# Mutations in a minibinder against a Rubrobacter helix-hairpin-helix protein

The target was the helix-hairpin-helix DNA-binding motif class 1 domain-containing protein from Rubrobacter xylanophilus.

Target sequence: MLLGGALYAARLSESRPQVVYSFSLEEARESREPLVVDINTASAEELDELPEVGPATAEAIIEYRTANGPFRTVDELEEVPGIGPATLEKIRPFATV

Starting binder sequence: HMSDEELFEEFKRLARRVLRLLKALAAGEAKDREETEQEVKRLFAQMHDILQELKARGLAETEEYQKQRRRYKRLVLRLADLQ

Structure prediction before any mutation:
């Protein structure tokens, strides 16, 4: 009987939440698609996931794109209050347009 | 029986709760770190079940499903990075 790779690796004696977490972690690490946040469509809560972005900065991103139209590049985030060059470099691998 | 829309809304509610807990863990503000990690894993199991149900309903190719699936994976990786 074949078990899925994540389930196989997690051992079935563990609690269900732990087994699901081990599955999900293996799947996420093997993902072929970029696991990035689209800064033009993301909710405040999704933007809050970005490094060094908290609720105030997430709202500032939304206010900026509402007032100025969609971001054309991730680099345009530097125009948002609260996002300097160092923060932008940390965000860049996790964000897309 | 929850509608497709209600399942997506419940998933989003769970994701918001997970993010709050993950931030508390990252900031060292969790009252009980081990219990908070276990609560996050319990929430992940519920989110996973919702994604599986949406897939069973034939919604796996929809933009909204794929968006929430990527969100789920990001949150899972976030917990792993904190451990």
């Amino acid at each position: 009987m074949l078990l899925g790779g994540a389930l196989y690796a997690a051992r079935l004696s563990e609690s269900r939440p732990q087994v699901v977490y081990s599955f999900s972690l293996e799947e996420a690490r093997e993902s072929r698609e970029p696991l990035v946040v689209d800064i033009n469509t993301a909710s405040a809560e999704e933007l809050d996931e970005l490094p060094e972005v908290g609720p105030a900065t997430a709202e500032a991103i939304i206010e900026y794109r509402t007032a100025n139209g969609p971001f054309r590049t991730v680099d345009e985030l530097e125009e948002v209050p609260g996002i300097g060059p160092a923060t932008l470099e940390k965000i860049r691998p996790f964000a897309t347009v | 029986h929850m509608s497709d829309e209600e399942l997506f809304e419940e998933f989003k509610r769970l994701a918001r709760r997970v993010l709050r807990l993950l931030k508390a863990l990252a900031a060292g503000e969790a009252k009980d770190r081990e219990e908070t990690e276990q609560e996050v894993k319990r929430l992940f199991a519920q989110m996973h079940d919702i994604l599986q149900e949406l897939k069973a309903r034939g919604l796996a190719e929809t933009e909204e499903y794929q968006k929430q699936r990527r969100r789920y994976k990001r949150l899972v990786l976030r917990l792993a990075d904190l451990q």

All structures and outcomes described here came from computed predictions, and no affinity was measured.

1. The first step changed the binder from K to A at position 67 and from K to R at position 73, both in helix 3. K67 had formed a salt bridge with target E46, and K73 had lain against target E27, A28 and L35. The pair was disfavored by the calculation and dropped. R73 kept A28 and bonded with target S31 and E33, but A67 had no lasting partner, and binder R70 and R74 lost some nonpolar contact. Losing the E46 bridge was a plausible cost, although the two effects were not separated.

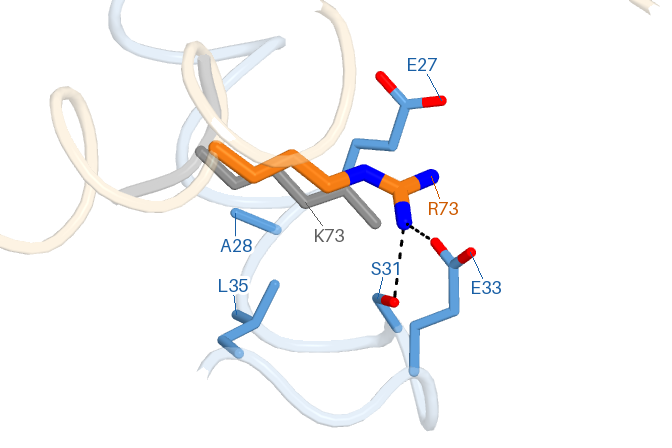
K to R at position 73 is shown with target E27, A28, S31, E33 and L35, the old side chain in gray, the new in orange and target residues in blue. Only one of the repeated predictions is pictured each time, with dashes for its possible hydrogen bonds; the text counts only contacts that most of the models share.

2. Again from the starting sequence, the lysine paired with target E46 was mutated, K to R at position 67. This variant was predicted to bind more tightly and became the working design. R67 kept the salt bridge and added a hydrogen bond to the backbone of target T41. The broad guanidinium group probably let one side chain serve both partners.

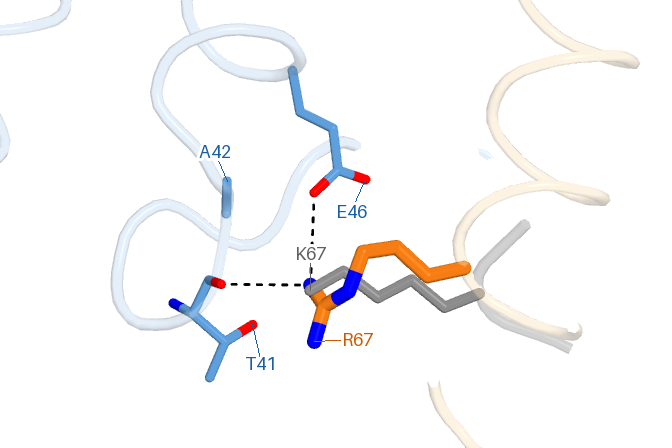
K to R at position 67 is shown with target T41, A42 and E46.

3. In helix 2, D to R at position 49 reversed the charge of a residue that had paired with target R16. Predicted binding hardly changed, and D49 was retained. R49 lost the bridge and only grazed target S13, suggesting that this ion pair contributed little.

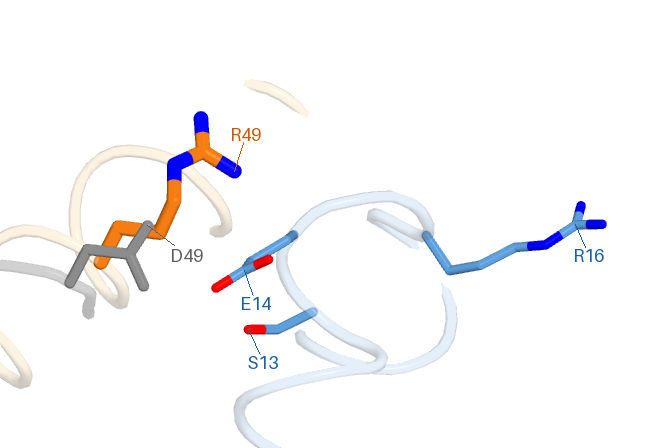
D to R at position 49 is shown with target S13, E14 and R16.

4. The mutation K to F at position 41 replaced a helix 2 lysine that had rested on target P17, Q18 and Y21 and hydrogen-bonded to Q18. It was predicted to be tolerated, without advantage, and was not kept. F41 touched the same residues without the hydrogen bond, so either that bond mattered little or the ring's packing made up for it.

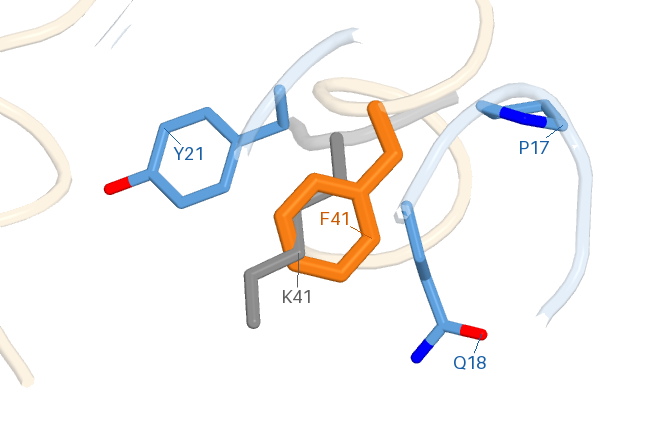
K to F at position 41 is shown with target P17, Q18 and Y21.

5. This step combined K to L at position 41, facing target P17, Q18 and Y21, with Q to I at position 52, which had no regular target partner. The computed effect was neutral, leaving the working design unchanged. L41 preserved the packing but not the hydrogen bond, I52 stayed out of the interface, and binder A45 lost touch with target V20. An aliphatic side chain apparently covered the patch opposite position 41 adequately.

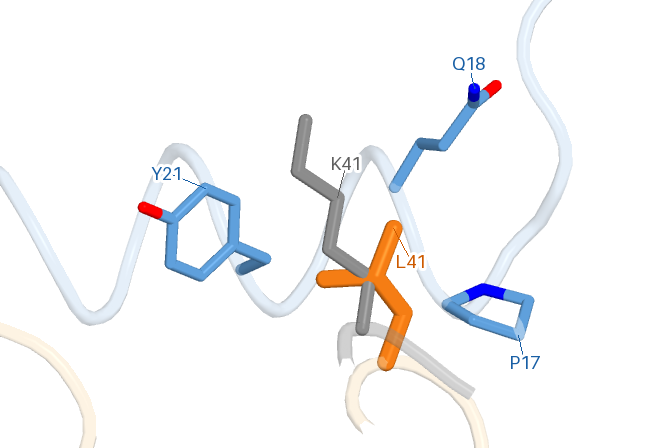
K to L at position 41 is shown with target P17, Q18 and Y21.

6. Near the end of helix 3, L to W at position 79 enlarged a side chain that had leaned on target Y21. The calculation strongly disfavored it, and leucine stayed. W79 still touched Y21, but the hydrogen bonds to that tyrosine from the binder's A80 backbone and from Q83 both disappeared. The bulky indole may have disturbed the fit of the binder's C-terminus around the ring.

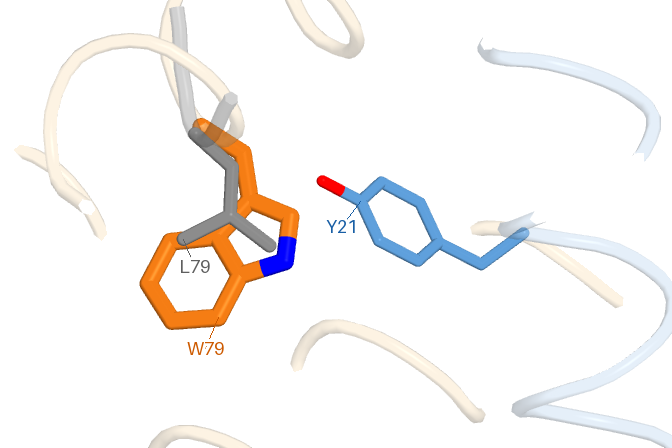
L to W at position 79 is shown with target Y21.

7. The mutation R to K at position 74 altered a helix 3 residue that had bridged target E46 and E49 while lying against target L35 and V37. The variant was predicted to bind much more weakly and was discarded. K74 held only the E49 bridge. Binder R67 also lost its bridge to E46, and binder R70 and K73 lost L35. Positive charge alone seemed insufficient here, probably because lysine lacks the reach and flat, branched head with which arginine spanned acidic and nonpolar neighbors.

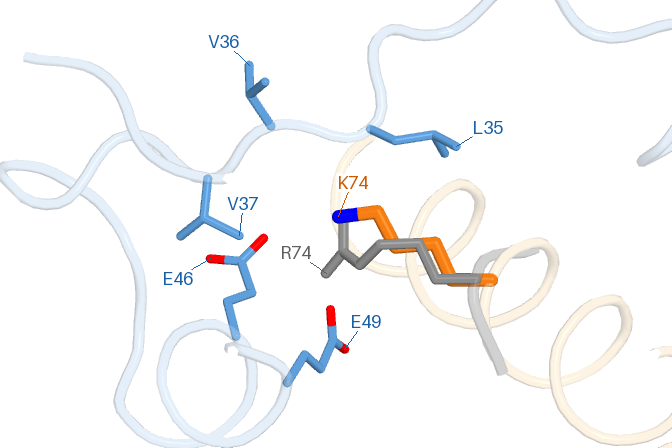
R to K at position 74 is shown with target L35, V36, V37, E46 and E49.

8. Two neighbors changed together, R to N at position 78 and L to I at position 79. R78 had hydrogen-bonded to the backbone of target E49, and L79 had contacted target Y21. The pair was predicted to be severely damaging and was rejected. The binder could not be placed reliably, so no new contacts could be read. Asparagine's short reach or isoleucine's branching near the helix backbone might have contributed, but neither was tested alone.

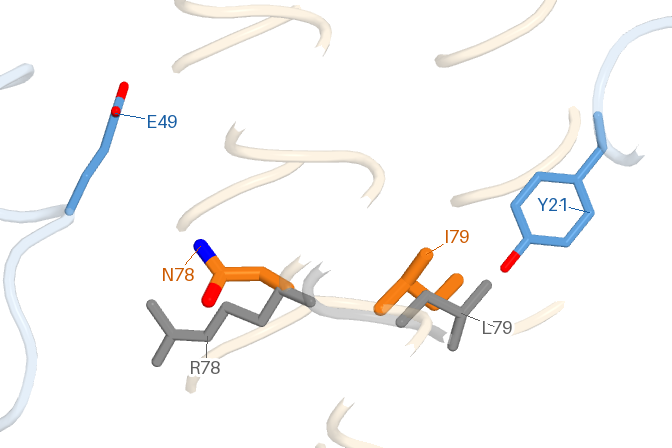
R to N at position 78 and L to I at position 79 are shown with target Y21 and E49.

9. Helix 2 received A to L at position 45 and D to W at position 49. A45 had touched target P17 and V20, and D49 had paired with target R16. The calculation showed no real preference, and neither mutation was adopted. L45 added target L12 and S15 to its contacts, while W49 traded the salt bridge for packing against target R11. Covering more of this edge of the site apparently brought no net benefit.

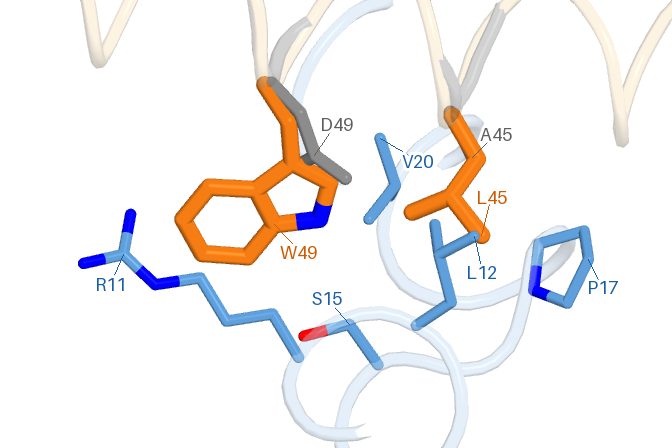
A to L at position 45 and D to W at position 49 are shown with target R11, L12, S15, P17 and V20, with the old binder superimposed on the new pose.

10. The next step paired K to W at position 41 with L to F at position 79. Both old residues had touched target Y21, and K41 had also met target P17 and Q18. The combination was expected neither to help nor to hurt, and was set aside. Both rings kept the existing packing partners, though the Q18 hydrogen bond was lost. Unlike tryptophan at position 79, phenylalanine left the nearby hydrogen bonds to Y21 intact, which suggested a size limit there and not an intolerance of aromatics.

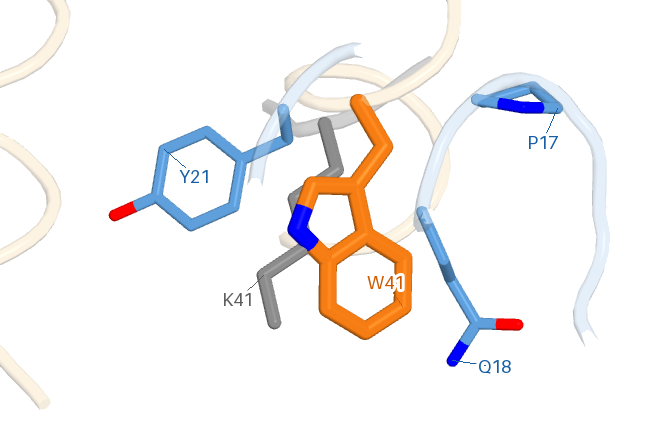
K to W at position 41 is shown with target P17, Q18 and Y21.

11. The mutation D to E at position 49 lengthened the acidic partner of target R16 by one methylene group. Predicted binding stayed about level, so aspartate remained. E49 made the same salt bridge, the flexible side chains presumably absorbing the extra length.

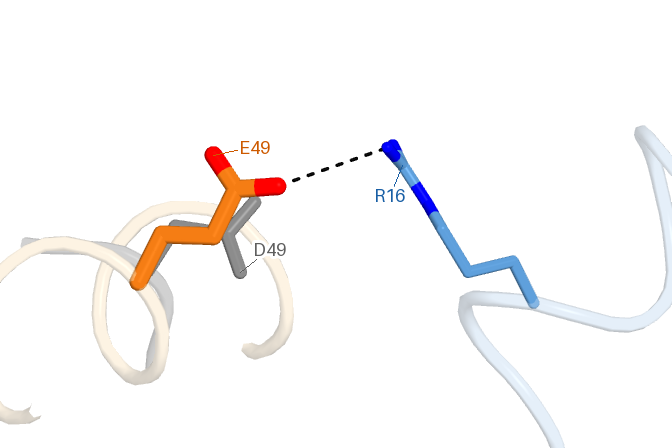
D to E at position 49 is shown with target R16.

12. This step introduced V to Y at position 76 and Q to T at position 83. V76 in helix 3 had sat among target Y21, S24 and L25, and the terminal Q83 had hydrogen-bonded to Y21. The result was computed to be highly unfavorable and was not carried forward. No dependable model of the complex emerged. Tyrosine may have overfilled a space suited to valine, although a contribution from T83 could not be excluded.

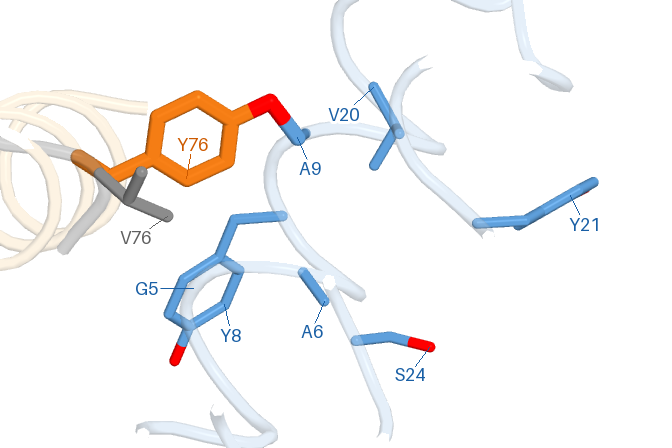
V to Y at position 76 is shown with target G5, A6, Y8, A9, V20, Y21 and S24.

13. Helix 3 received R to K at position 69 and K to D at position 73. In the working design, R69 had only brushed target E33, whereas K73 had touched target A28 and L35, hydrogen-bonded to S31 and bridged E33. The variant was predicted to bind more weakly and was dropped. K69 found a salt bridge with target E27, but D73 kept only A28, and binder R70 lost L35. A short carboxylate was probably ill suited to a nonpolar patch bordered by glutamates, though its effect was not isolated.

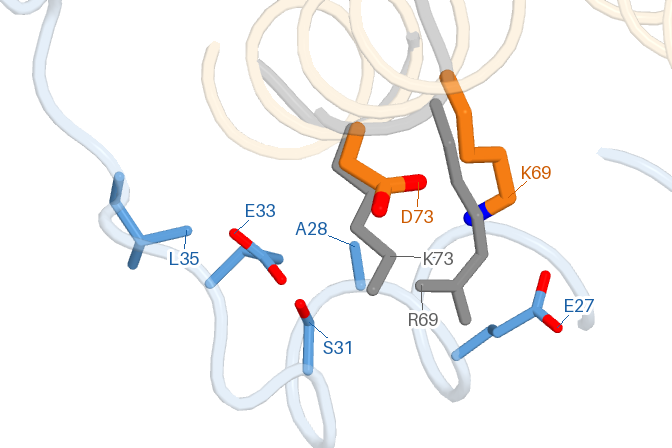
R to K at position 69 and K to D at position 73 are shown with target E27, A28, S31, E33 and L35.

14. At the binder's C-terminus, Q to I at position 83 replaced a hydrogen-bond partner of target Y21. The mutation was predicted to be tolerated but offered no gain, and Q83 stayed. I83 lay against the tyrosine instead, suggesting that nonpolar contact could stand in for this particular bond.

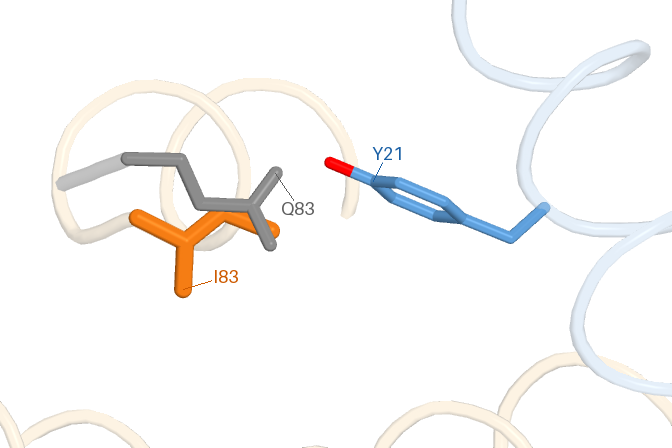
Q to I at position 83 is shown with target Y21.

15. The mutation D to A at position 49 removed the carboxylate that had paired with target R16. The calculation was essentially indifferent, and the working design stood. A49 made no persistent contact with the target, which strengthened the inference that this salt bridge was dispensable.

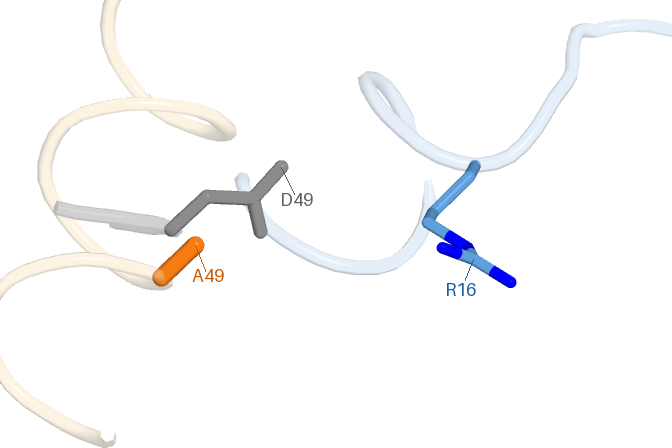
D to A at position 49 is shown with target R16.

16. This step combined L to N at position 19 with K to L at position 73. L19 in helix 1 had rested on target D48 and E49, and K73 had engaged target A28, S31, E33 and L35. The pair was favored by the calculation and joined R67 in the working design. N19 kept E49 and hydrogen-bonded to the D48 backbone, while L73 lay against target E27, A28 and L35. Binder K23 gained a bond to the backbone of target L50, and binder R74 and L77 reached target V36 and L35, respectively. An amide plausibly suited the exposed backbone, and leucine the nonpolar patch, but the credit could not be divided.

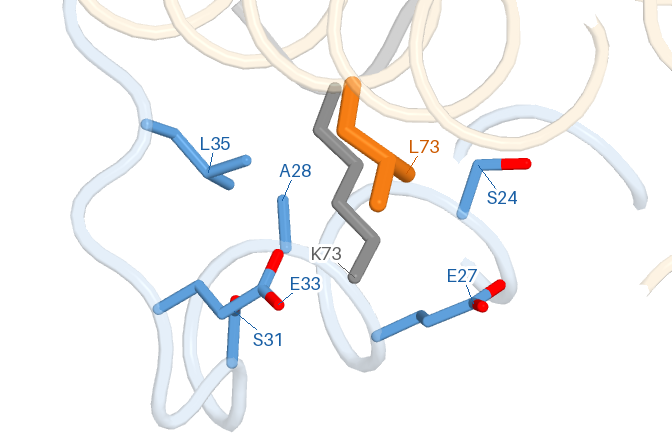
K to L at position 73 is shown with target S24, E27, A28, S31, E33 and L35.

17. The leucine now facing target E27, A28 and L35 was mutated, L to Y at position 73. This was expected to hurt binding, and L73 was retained. Y73 kept those partners, reached target S24 and hydrogen-bonded to E27. Binder R69 switched from target E27 to E33 and binder R71 added packing against target E49, but binder R67 lost its bonds to target T41 and E46. Accommodating the ring may have shifted helix 3 at a cost that outweighed the local gains.

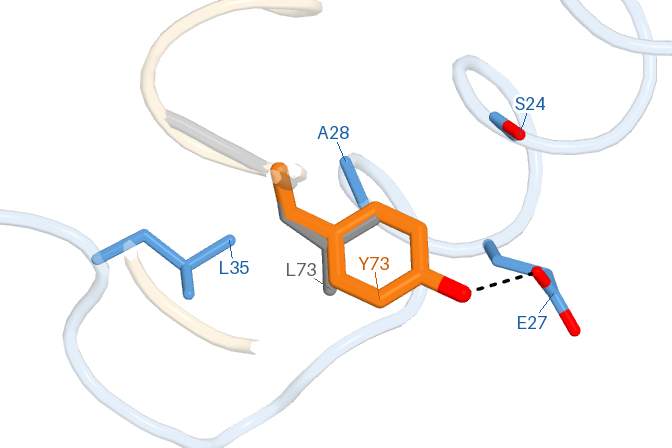
L to Y at position 73 is shown with target S24, E27, A28 and L35.

18. In helix 3, R to N at position 71 replaced a residue that had formed salt bridges with target E45 and E49. Binding was predicted to be much weaker, so arginine stayed. N71 managed only a hydrogen bond to E49, and binder R67 lost its bond to the backbone of target T41. This acidic cluster seemed to call for a long, positively charged partner.

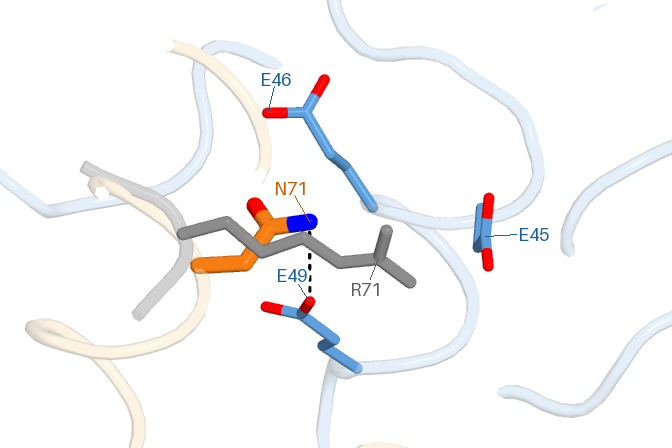
R to N at position 71 is shown with target E45, E46 and E49.

19. In helix 1, K to S at position 23 changed a lysine that had hydrogen-bonded to the backbone of target D48, L50 and V53. The mutation was computed to be very unfavorable and was rejected. S23 had no stable contact, and binder R67, R74 and L77 lost their links to target T41, V36 and L35, respectively. Lysine's ammonium group had probably anchored the binder among backbone carbonyls that serine was too short to reach.

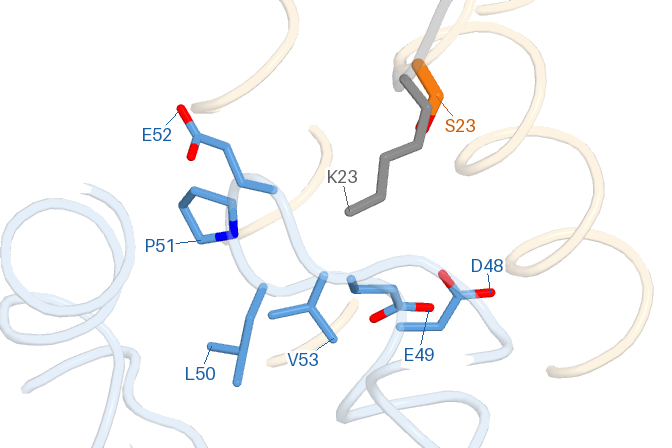
K to S at position 23 is shown with target D48, E49, L50, P51, E52 and V53.

The best design carried L to N at position 19, K to R at position 67 and K to L at position 73. It was strongly favored over the starting design by the calculation, and its interface was modelled with confidence.

Final binder sequence: HMSDEELFEEFKRLARRVNRLLKALAAGEAKDREETEQEVKRLFAQMHDILQELKARGLAETEEYQRQRRRYLRLVLRLADLQ

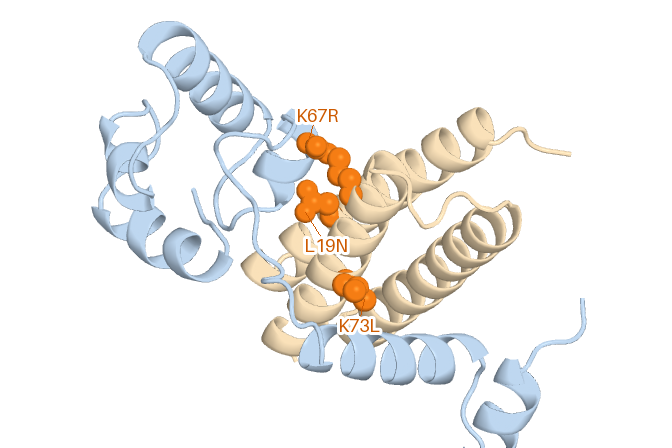
The whole final complex is shown with the target in pale blue, the binder in pale orange and the side chains that differ from the start as orange spheres.

Against this target, the predictions favored long, basic side chains facing the acidic cluster of E45, E46 and E49, with arginine at binder positions 67, 71 and 74. Lysine did less well at 67 and far less well at 74. They also favored hydrogen bonds to the target backbone around D48 to V53, above all from binder K23. Asparagine at 19 and leucine at 73, the latter against target A28 and L35, were favored as a pair. Around target Y21, the preferred binder kept V76, a moderately sized nonpolar residue at 79 and the A80 backbone hydrogen bond. Binder positions 41, 49 and 83 accepted varied chemistry without predicted gain.

The predictions argued against short polar residues at binder positions 23 and 71, tyrosine at 73 and tryptophan at 79. Alanine at 67, aspartate at 73, tyrosine at 76 and asparagine at 78 were also suspect, although each was disfavored only alongside another mutation.